# Substitutions in an antibody Fv against a START-like domain-containing protein

The starting design is an antibody Fv modelled against a START-like domain-containing protein. All structures and outcomes described here come from computation, not experiment.

Target sequence: MSDKKKFNLEYEIKSSPRILYSFISEANGLNQWFADKVVYRDQTFTFTWDDEEQKAKLLAAKENKFVRFRWLDDEPQYYFEMEIVQDELTNDVALNITDFATEDTIAERKLIWDNQIDYLFGVIGA

Starting design: VH: QVQLVQSGAEVKKPGASVKVSCKASGYTITDSYMNWVRQAPRQGLEWMGMIKPEDGKTRYAQKFKDRVTMTRDTSTSTVYMELSSLRSEDTAVYYCARALSKDGLLKTDYWGQGTLVTVSS VL: DIVMTQTPLSLSVTPGQPASISCRSSESLANSRRILLFYWYLHKPGQPPQLLIYLGFLRFSGVPDRFSGSGSGTDFTLKISRVEAEDVGVYYCMQSVKRPYTFGGGTKVEIK

A model of the two together, with the target as the first chain:
């Protein structure tokens, strides 16, 4: 059993909180950037990459604020979360990521998030 | 401390079959895939296929599809590769190699010690 | 099938000197998320192959920082900044973007 550490990432997103929330909370939205195919049923998301499925349970969500998931093959204390934050002074919107990885796999997880968020930039900004 | 320990070397005649075992320890085999890769003398590495021990599903390289069978026994943490209708060009060292999958990305990290299979008349 | 072409076929390197190995693929190795599904392995005599670099440039656990991977799309390089005796063996590149997964032909590194 690996001991995972919590880590955080922040990305500025040129979008309203409402539009961003639809892309992080709904299967049709996640299908645009997060995975090749996304199906949601009974509080469980099934993500497909390169014909391999990976399932995550929706643990919590608050409209226009955040969604939290847990991979079904992960231990109960681990999760990943996408939180929408708007700067009160500039109205800039940020997407804050909370995730868990072992010390020697954090770089891998950051690489994956960086690439996926970059794809999200392209979908939203078009 | 992930270890993959393979069965010993075998000598076979053309037309026979060989079944190589790969016993895993230090992790739960149903959390991963297992690749089989071979290397003929003075040749590079050649991927033969993979098995997902959780459900037994396999994916074979087209070259081997009609002659290879990959199986597993989760109770003994062992995977098997059987190659039938052996020819002299099947003489090679056969490796099992664990592949982790996360977010649809495969990482083949730990390999077995290899099993020499010699096919000669 | 994706063809992986390694150069050179062999290197003789004075200890402490750098080495560079190239791998070229017949197709892009970036997946739909622009992640490179490209790897470097070292196969030492009498040992199983060992993973050095994955996803194009990430060092696997326990791999010294004298090893670095770089490249994009179809052209990749493994650099060893200072070759040591323990680095002797055959280096292989590999792709997992499309089945069947394929390896380069190998580059033998020797100490002279």
């Amino acid at each position: 059993m690996s001991d995972k550490k919590k880590f955080n990432l922040e990305y500025e997103i040129k979008s309203s909180p409402r539009i961003l929330y639809s892309f992080i909370s709904e299967a049709n939205g996640l299908n645009q950037w997060f995975a090749d195919k996304v199906v949601y049923r009974d509080q469980t998301f099934t993500f497909t990459w390169d014909d391999e499925e990976q399932k995550a349970k929706l643990l919590a969500a608050k409209e226009n604020k955040f969604v939290r998931f847990r991979w079904l093959d992960d231990e109960p204390q681990y999760y990943f979360e996408m939180e929408i934050v708007q700067d009160e002074l500039t109205n800039d919107v940020a997407l804050n990521i909370t995730d868990f990885a072992t010390e020697d796999t954090i770089a891998e997880r950051k690489l994956i998030w960086d690439n996926q968020i970059d794809y999200l930039f392209g979908v939203i900004g078009a | 401390q992930v270890q993959l320990v393979q069965s010993g070397a075998e000598v076979k005649k053309p037309g026979a079959s060989v079944k190589v075992s790969c016993k895993a320890s230090g992790y739960t085999i149903t959390d991963s895939y297992m690749n089989w890769v071979r290397q003929a003398p003075r040749q590079g590495l050649e991927w033969m296929g993979m098995i997902k021990p959780e459900d037994g599903k396999t994916r074979y390289a087209q070259k081997f599809k009609d002659r290879v069978t990959m199986t597993r026994d989760t109770s003994t943490s062992t995977v098997y590769m059987e190659l039938s209708s052996l020819r002299s060009e099947d003489t090679a060292v056969y490796y099992c190699a664990r592949a982790l999958s996360k977010d649809g990305l495969l990482k083949t990290d730990y390999w077995g010690q290899g099993t020499l299979v010699t096919v000669s008349s | 099938d994706i063809v992986m072409t390694q150069t050179p076929l062999s290197l003789s390197v004075t200890p402490g000197q750098p080495a560079s190995i190239s791998c070229r693929s017949s197709e892009s190795l970036a997946n739909s998320r622009r992640i490179l599904l490209f790897y470097w392995y070292l196969h030492k005599p009498g040992q199983p192959p060992q993973l050095l670099i994955y996803l194009g440039f990430l060092r696997f656990s326990g791999v010294p920082d004298r090893f670095s991977g770089s490249g994009s799309g179809t052209d990749f390089t493994l650099k060893i900044s200072r070759v040591e005796a323990e680095d002797v063996g055959v280096y292989y590149c590999m792709q997992s973007v499309k089945r069947p997964y394929t390896f380069g032909g190998g580059t033998k590194v020797e100490i002279k």

Residues are numbered sequentially along each chain, without an antibody numbering scheme. The Fv sits across a target helix and neighbouring strands. In CDR-H3, heavy D103 rests on target W49 and forms a salt bridge with target R109, heavy L105 touches target I112, and heavy K107 pairs with target E108. Heavy Y33 hydrogen bonds to target E52. The light chain follows the helix, with CDR-L2 near target E108 and L111 and CDR-L1 extending from target I112 to Y119.

Each trial is compared with the reference, the best design so far, which is initially the starting design.

Trial 1. Heavy K107P/light L58Y is predicted to impair binding and is set aside. Proline removes the CDR-H3 charge that pairs with target E108, while tyrosine enlarges a CDR-L2 side chain lying against target E108 and L111. The variant cannot be placed reliably, so its contacts are unknown, and neither substitution can be blamed alone.

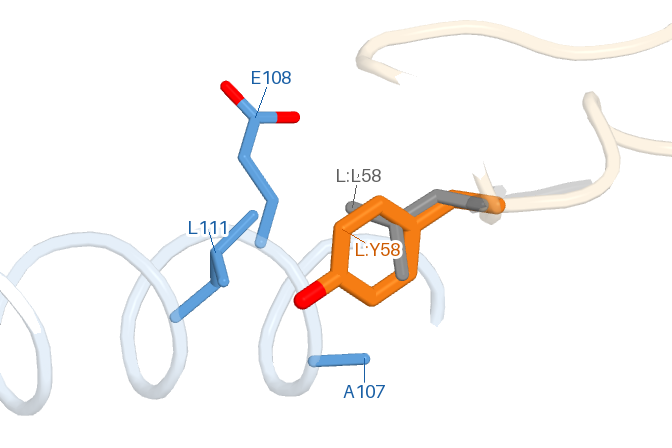
Light L58Y overlaid on the reference pose near target A107, E108 and L111, with the old side chain gray, the new one orange and target residues blue. Only one of the repeated predictions is pictured each time, with dashes for its possible hydrogen bonds; only those that persist from model to model count as bonds in the text.

Trial 2. With heavy Y33W/light L58D, computed binding goes down sharply, and the reference stays. Tryptophan replaces the CDR-H1 tyrosine that touches and hydrogen bonds to target E52. Aspartate puts a negative charge where leucine meets target E108 and L111. Repulsion from the glutamate is plausible, but there is no dependable pose to check, and the two effects cannot be separated.

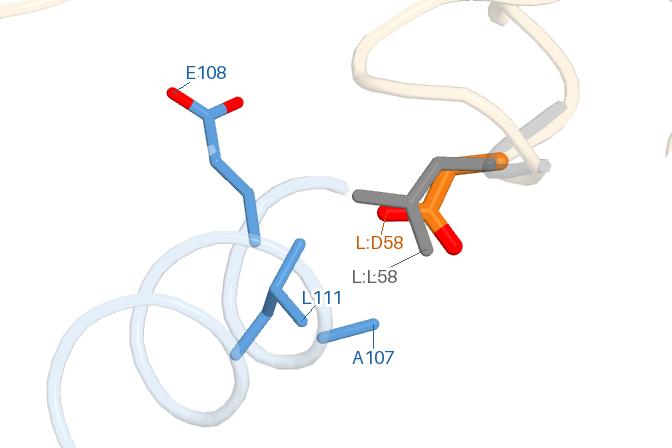
Light L58D overlaid on the reference pose, with target A107, E108 and L111.

Trial 3. Light L55H leaves predicted binding about the same and is not kept. This CDR-L2 leucine lies against target L111, whereas histidine leans on target E108, a helical turn away. One contact appears to stand in for the other.

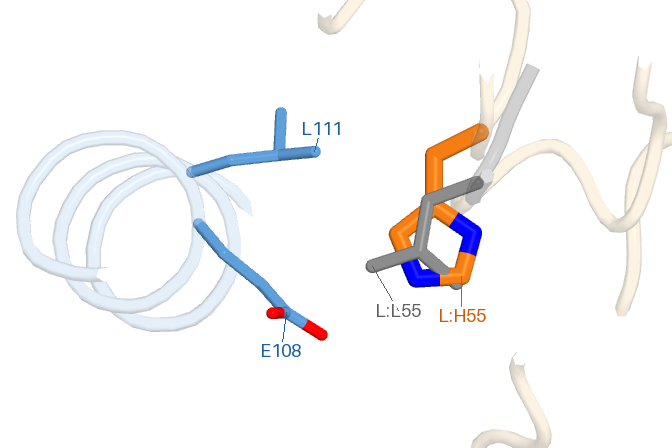
Light L55H beside target E108 and L111.

Trial 4. The heavy D103M variant is expected to be a much stronger binder and becomes the reference. This CDR-H3 position gives up its salt bridge to target R109 but keeps its backbone hydrogen bond to target Q54. Where aspartate rests only on target W49, methionine also reaches target F34, W71, I112 and W113. These residues form a largely aromatic pocket, which probably suits a flexible nonpolar chain far better than a charge that is costly to remove from water. Contacts also shift elsewhere: heavy R59 gains a hydrogen bond to the backbone of target D51, and light R34 loses its salt bridge to target D118.

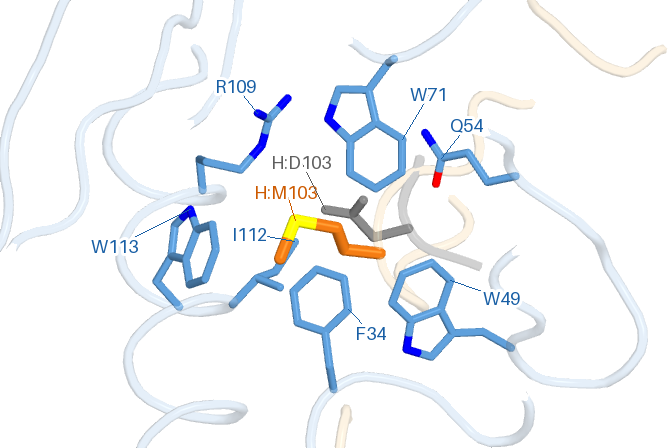
Heavy D103M among target F34, W49, Q54, W71, R109, I112 and W113.

Trial 5. Light R34Y/L58Q is predicted to destabilize the complex and is dropped. In CDR-L1, arginine lies against target Y119, but tyrosine finds no lasting partner. In CDR-L2, glutamine keeps leucine's contact with target L111 and loses the one with target E108, while neighbouring light F57 comes away from target L111. Looser packing along the helix may explain the result, though the share of each substitution is unknown.

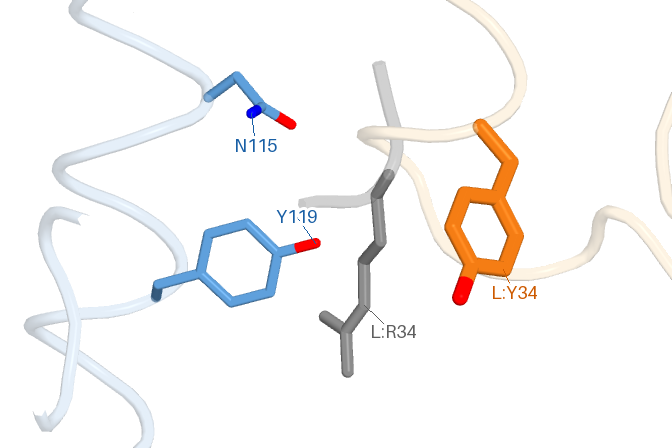
Light R34Y with target N115 and Y119.

Trial 6. Light R34W lowers computed binding, so arginine stays. Tryptophan exchanges the contact with target Y119 for packing against target W49, I112 and Q116. These contacts look reasonable and do not explain the decline: touching more of the target is no guarantee of a better prediction.

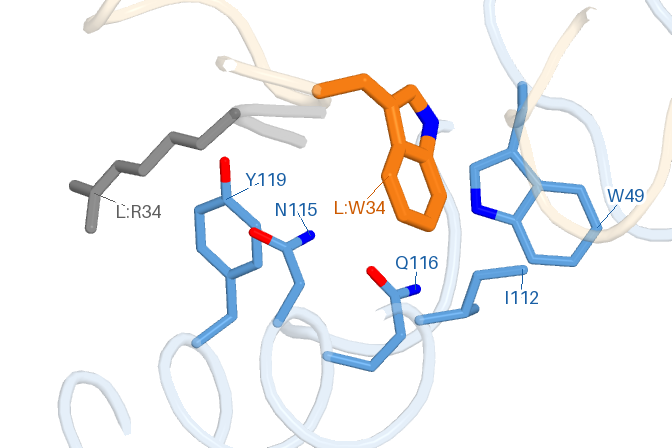
Light R34W with target W49, I112, Q116 and Y119.

Trial 7. Heavy K102H/light R33P is predicted to improve binding, and both substitutions enter the reference. In CDR-H3, lysine forms a salt bridge with target D73 but sits close to the positive charge of target R109. Histidine gives up that bridge, stays against target W71 and R109, and hydrogen bonds to target Q54 and R109. A mostly neutral ring plausibly relieves the repulsion. In CDR-L1, proline loses arginine's salt bridge to target D36 and its hydrogen bonds to the backbone of target W33 and A35, while keeping contact with target N115 and Y119. Neither substitution is tested alone, so the gain belongs to the pair.

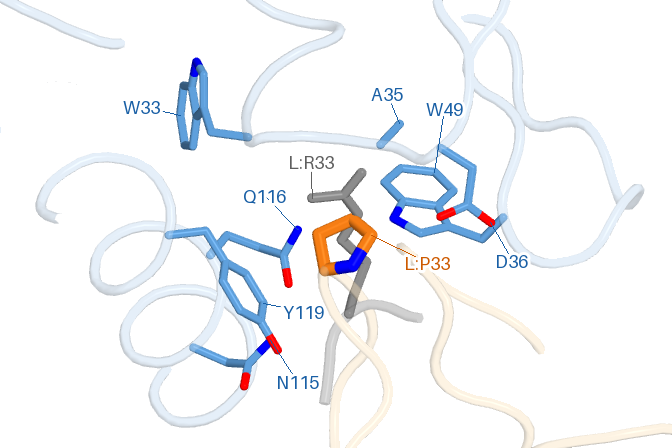
Light R33P with target W33, A35, D36, N115 and Y119.

Trial 8. Heavy K52D is expected to give a weaker binder and is not adopted. The CDR-H2 lysine only grazes target E53, and aspartate makes no consistent contact. Light R99 also loses a hydrogen bond to the backbone of target D50. Because the target is acidic from D50 through E53, reversing a nearby positive charge may be unfavorable even without close contact.

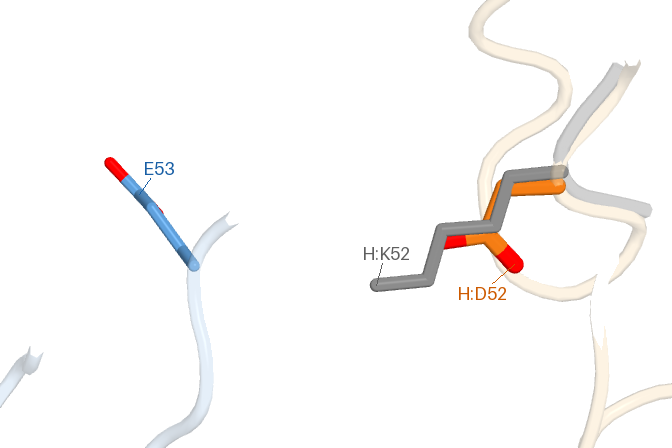
Heavy K52D near target E53.

Trial 9. Heavy M103W is predicted to destabilize the complex greatly, and methionine is retained. Tryptophan touches the same pocket residues plus target Q116, but the backbone hydrogen bond to target Q54 disappears. Adjacent heavy H102 also loses its hydrogen bonds to target Q54 and R109 and its contact with target W71. The bulky ring seems to fit only by displacing the loop.

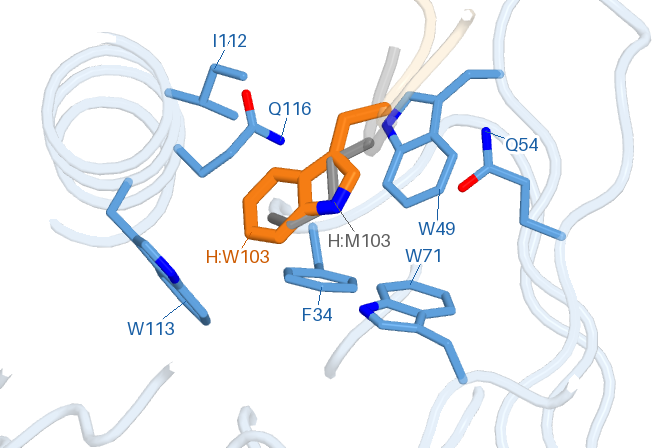
Heavy M103W among target F34, W49, Q54, W71, I112, W113 and Q116.

Trial 10. Computed binding goes up with heavy L105V, which is carried forward. The smaller CDR-H3 side chain still meets target I112 but no longer reaches target E108, and heavy M103 loses touch with target W113. Meanwhile, light S32 gains a hydrogen bond to target N115, light P33 meets target D118, and light R34 settles against target D114. The benefit may be indirect, with valine letting CDR-L1 sit more closely on the helix.

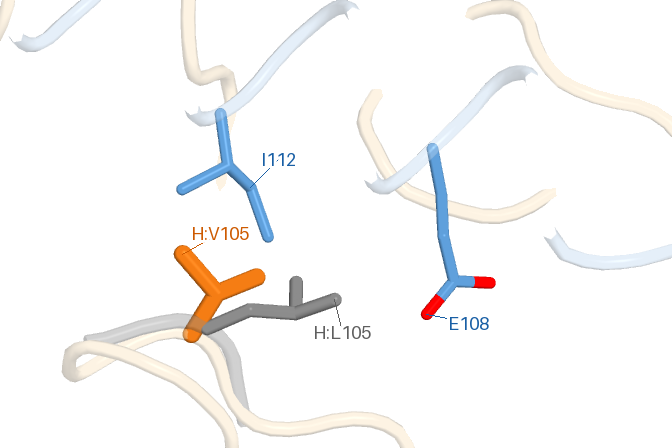
Heavy L105V beside target E108 and I112.

Trial 11. Heavy M103P/light Y54N is predicted to impair binding severely and is rejected. Proline touches target W49 and W71 but falls short of target F34 and I112. The backbone hydrogen bond to target Q54 goes, as do the contacts of heavy H102 with target Q54 and W71. In the light framework, asparagine keeps tyrosine's hydrogen bond to target E108 without its packing. An underfilled pocket is a likely contributor, although the pair does not isolate it.

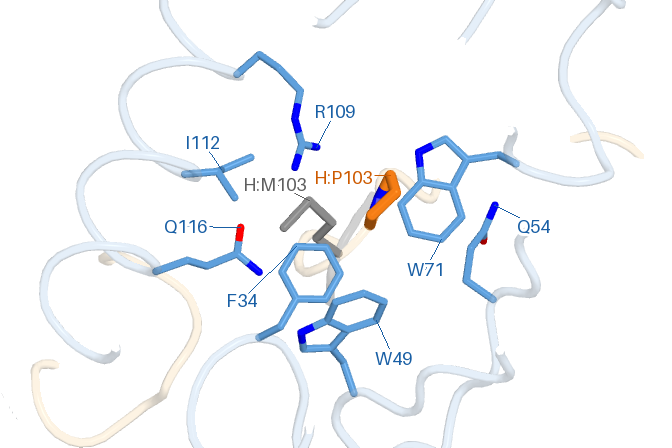
Heavy M103P with target F34, W49, Q54, W71 and I112.

Trial 12. The heavy M103Y variant is expected to be a far weaker binder, leaving the reference unchanged. Tyrosine preserves the backbone hydrogen bond to target Q54 and adds a hydrogen bond to target R109, but it misses target F34. As with tryptophan, heavy H102 loses its hydrogen bonds and its contact with target W71. This suggests that heavy position 103 must fill the pocket without disturbing its neighbour.

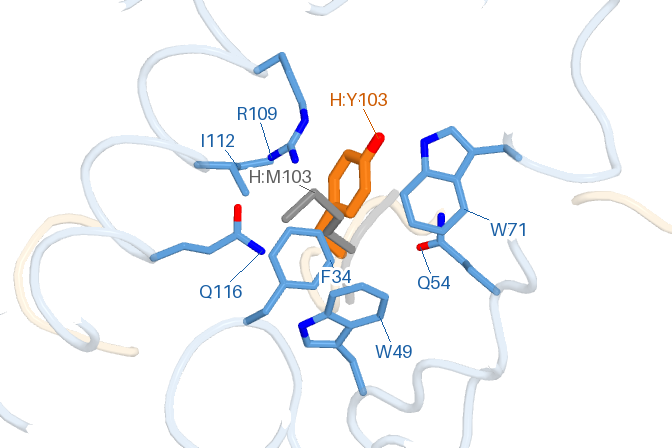
Heavy M103Y with target F34, W49, Q54, W71, R109 and I112.

Trial 13. Light S32K makes little difference to computed binding, and serine stays. Its hydrogen bond from CDR-L1 to target N115 gives way to glancing contacts with target N115 and Y119. New packing of light P33 on target N115 and a hydrogen bond from heavy K52 to the backbone of target E53 may offset the loss.

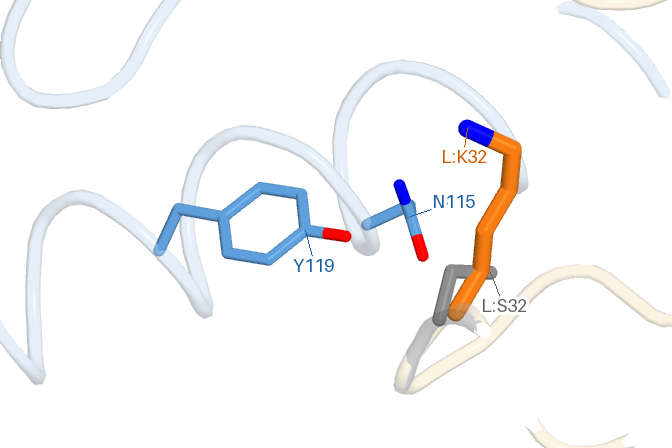
Light S32K near target N115 and Y119.

Trial 14. With light P33R/R34G, the predicted stability of the complex is essentially unchanged, and the reference stands. Glycine barely reaches target N115 and gives up the salt bridges that light R34 now makes with target D114 and D118. The restored light R33, however, pairs with target D36, hydrogen bonds to target Q116 and the backbone of target W33, and lies against target Y119. The loop appears to trade one arginine anchor for another.

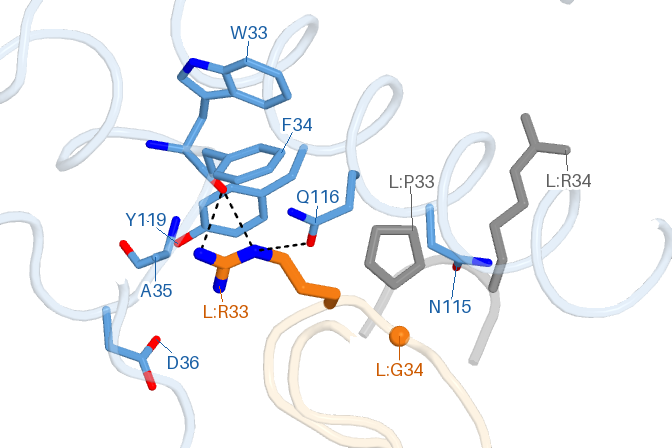
Light P33R/R34G, with the reference overlaid on the variant's pose, near target W33, D36, N115, Q116 and Y119.

Trial 15. Light R34G alone is predicted to impair binding and is not kept. The salt bridges to target D114 and D118 vanish, along with the backbone hydrogen bonds from light R34 and I35 to target N115. Light P33 also lifts away from target D118 and Y119. Comparison with trial 14 supports the inference that arginine at light position 33 compensates for the missing side chain.

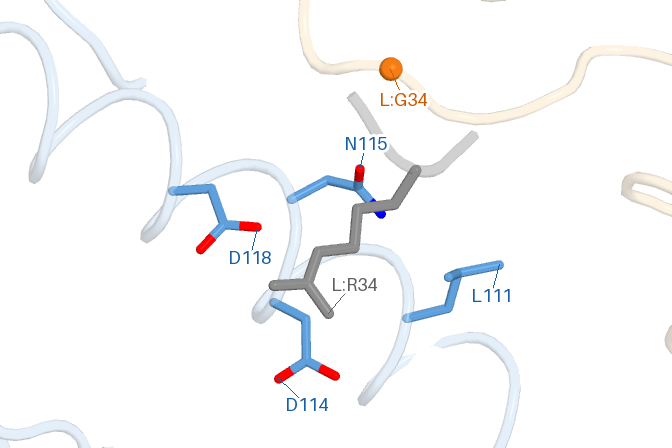
Light R34G with target L111, D114, N115 and D118.

The best design overall is the reference set in trial 10. It carries heavy K102H/D103M/L105V and light R33P, and is expected to be a much stronger binder than the starting design.

Final design: VH: QVQLVQSGAEVKKPGASVKVSCKASGYTITDSYMNWVRQAPRQGLEWMGMIKPEDGKTRYAQKFKDRVTMTRDTSTSTVYMELSSLRSEDTAVYYCARALSHMGVLKTDYWGQGTLVTVSS VL: DIVMTQTPLSLSVTPGQPASISCRSSESLANSPRILLFYWYLHKPGQPPQLLIYLGFLRFSGVPDRFSGSGSGTDFTLKISRVEAEDVGVYYCMQSVKRPYTFGGGTKVEIK

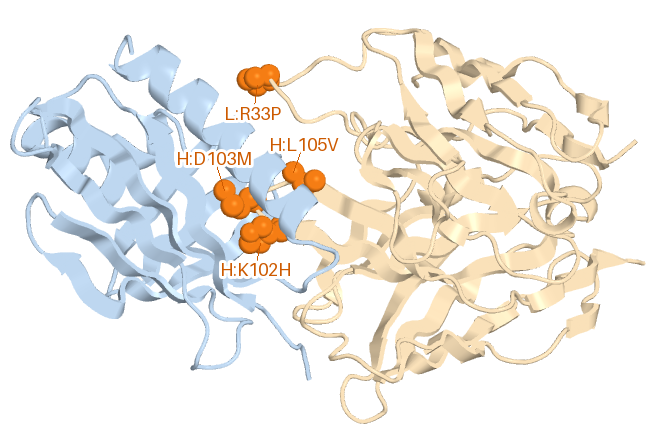
The whole final complex, with the target pale blue, the binder pale orange and the side chains that differ from the start as orange spheres.

Against this target, the predictions chiefly favor a flexible nonpolar side chain at heavy position 103, reaching target F34, W49, W71 and I112 while its backbone bonds to target Q54. Methionine fares far better there than aspartate, tryptophan or tyrosine. Beside it, they favor a compact valine at heavy 105 against target I112. They also favor a hydrogen-bonding histidine at heavy 102 near target Q54 and R109, with the caveat that its gain is shared with light P33.

Along the helix, the predictions favor keeping an arginine in CDR-L1, with light R34 facing target D114 and D118. Tryptophan or glycine alone at that position is disfavored, as is aspartate at heavy 52 near the target's acidic stretch. Light positions 32 and 55 tolerate the substitutions tried. Heavy Y33 on target E52, and heavy K107, light Y54 and light L58 around target E108, are changed only in pairs, but every such pair lowers computed binding, so the predictions tentatively favor leaving them in place.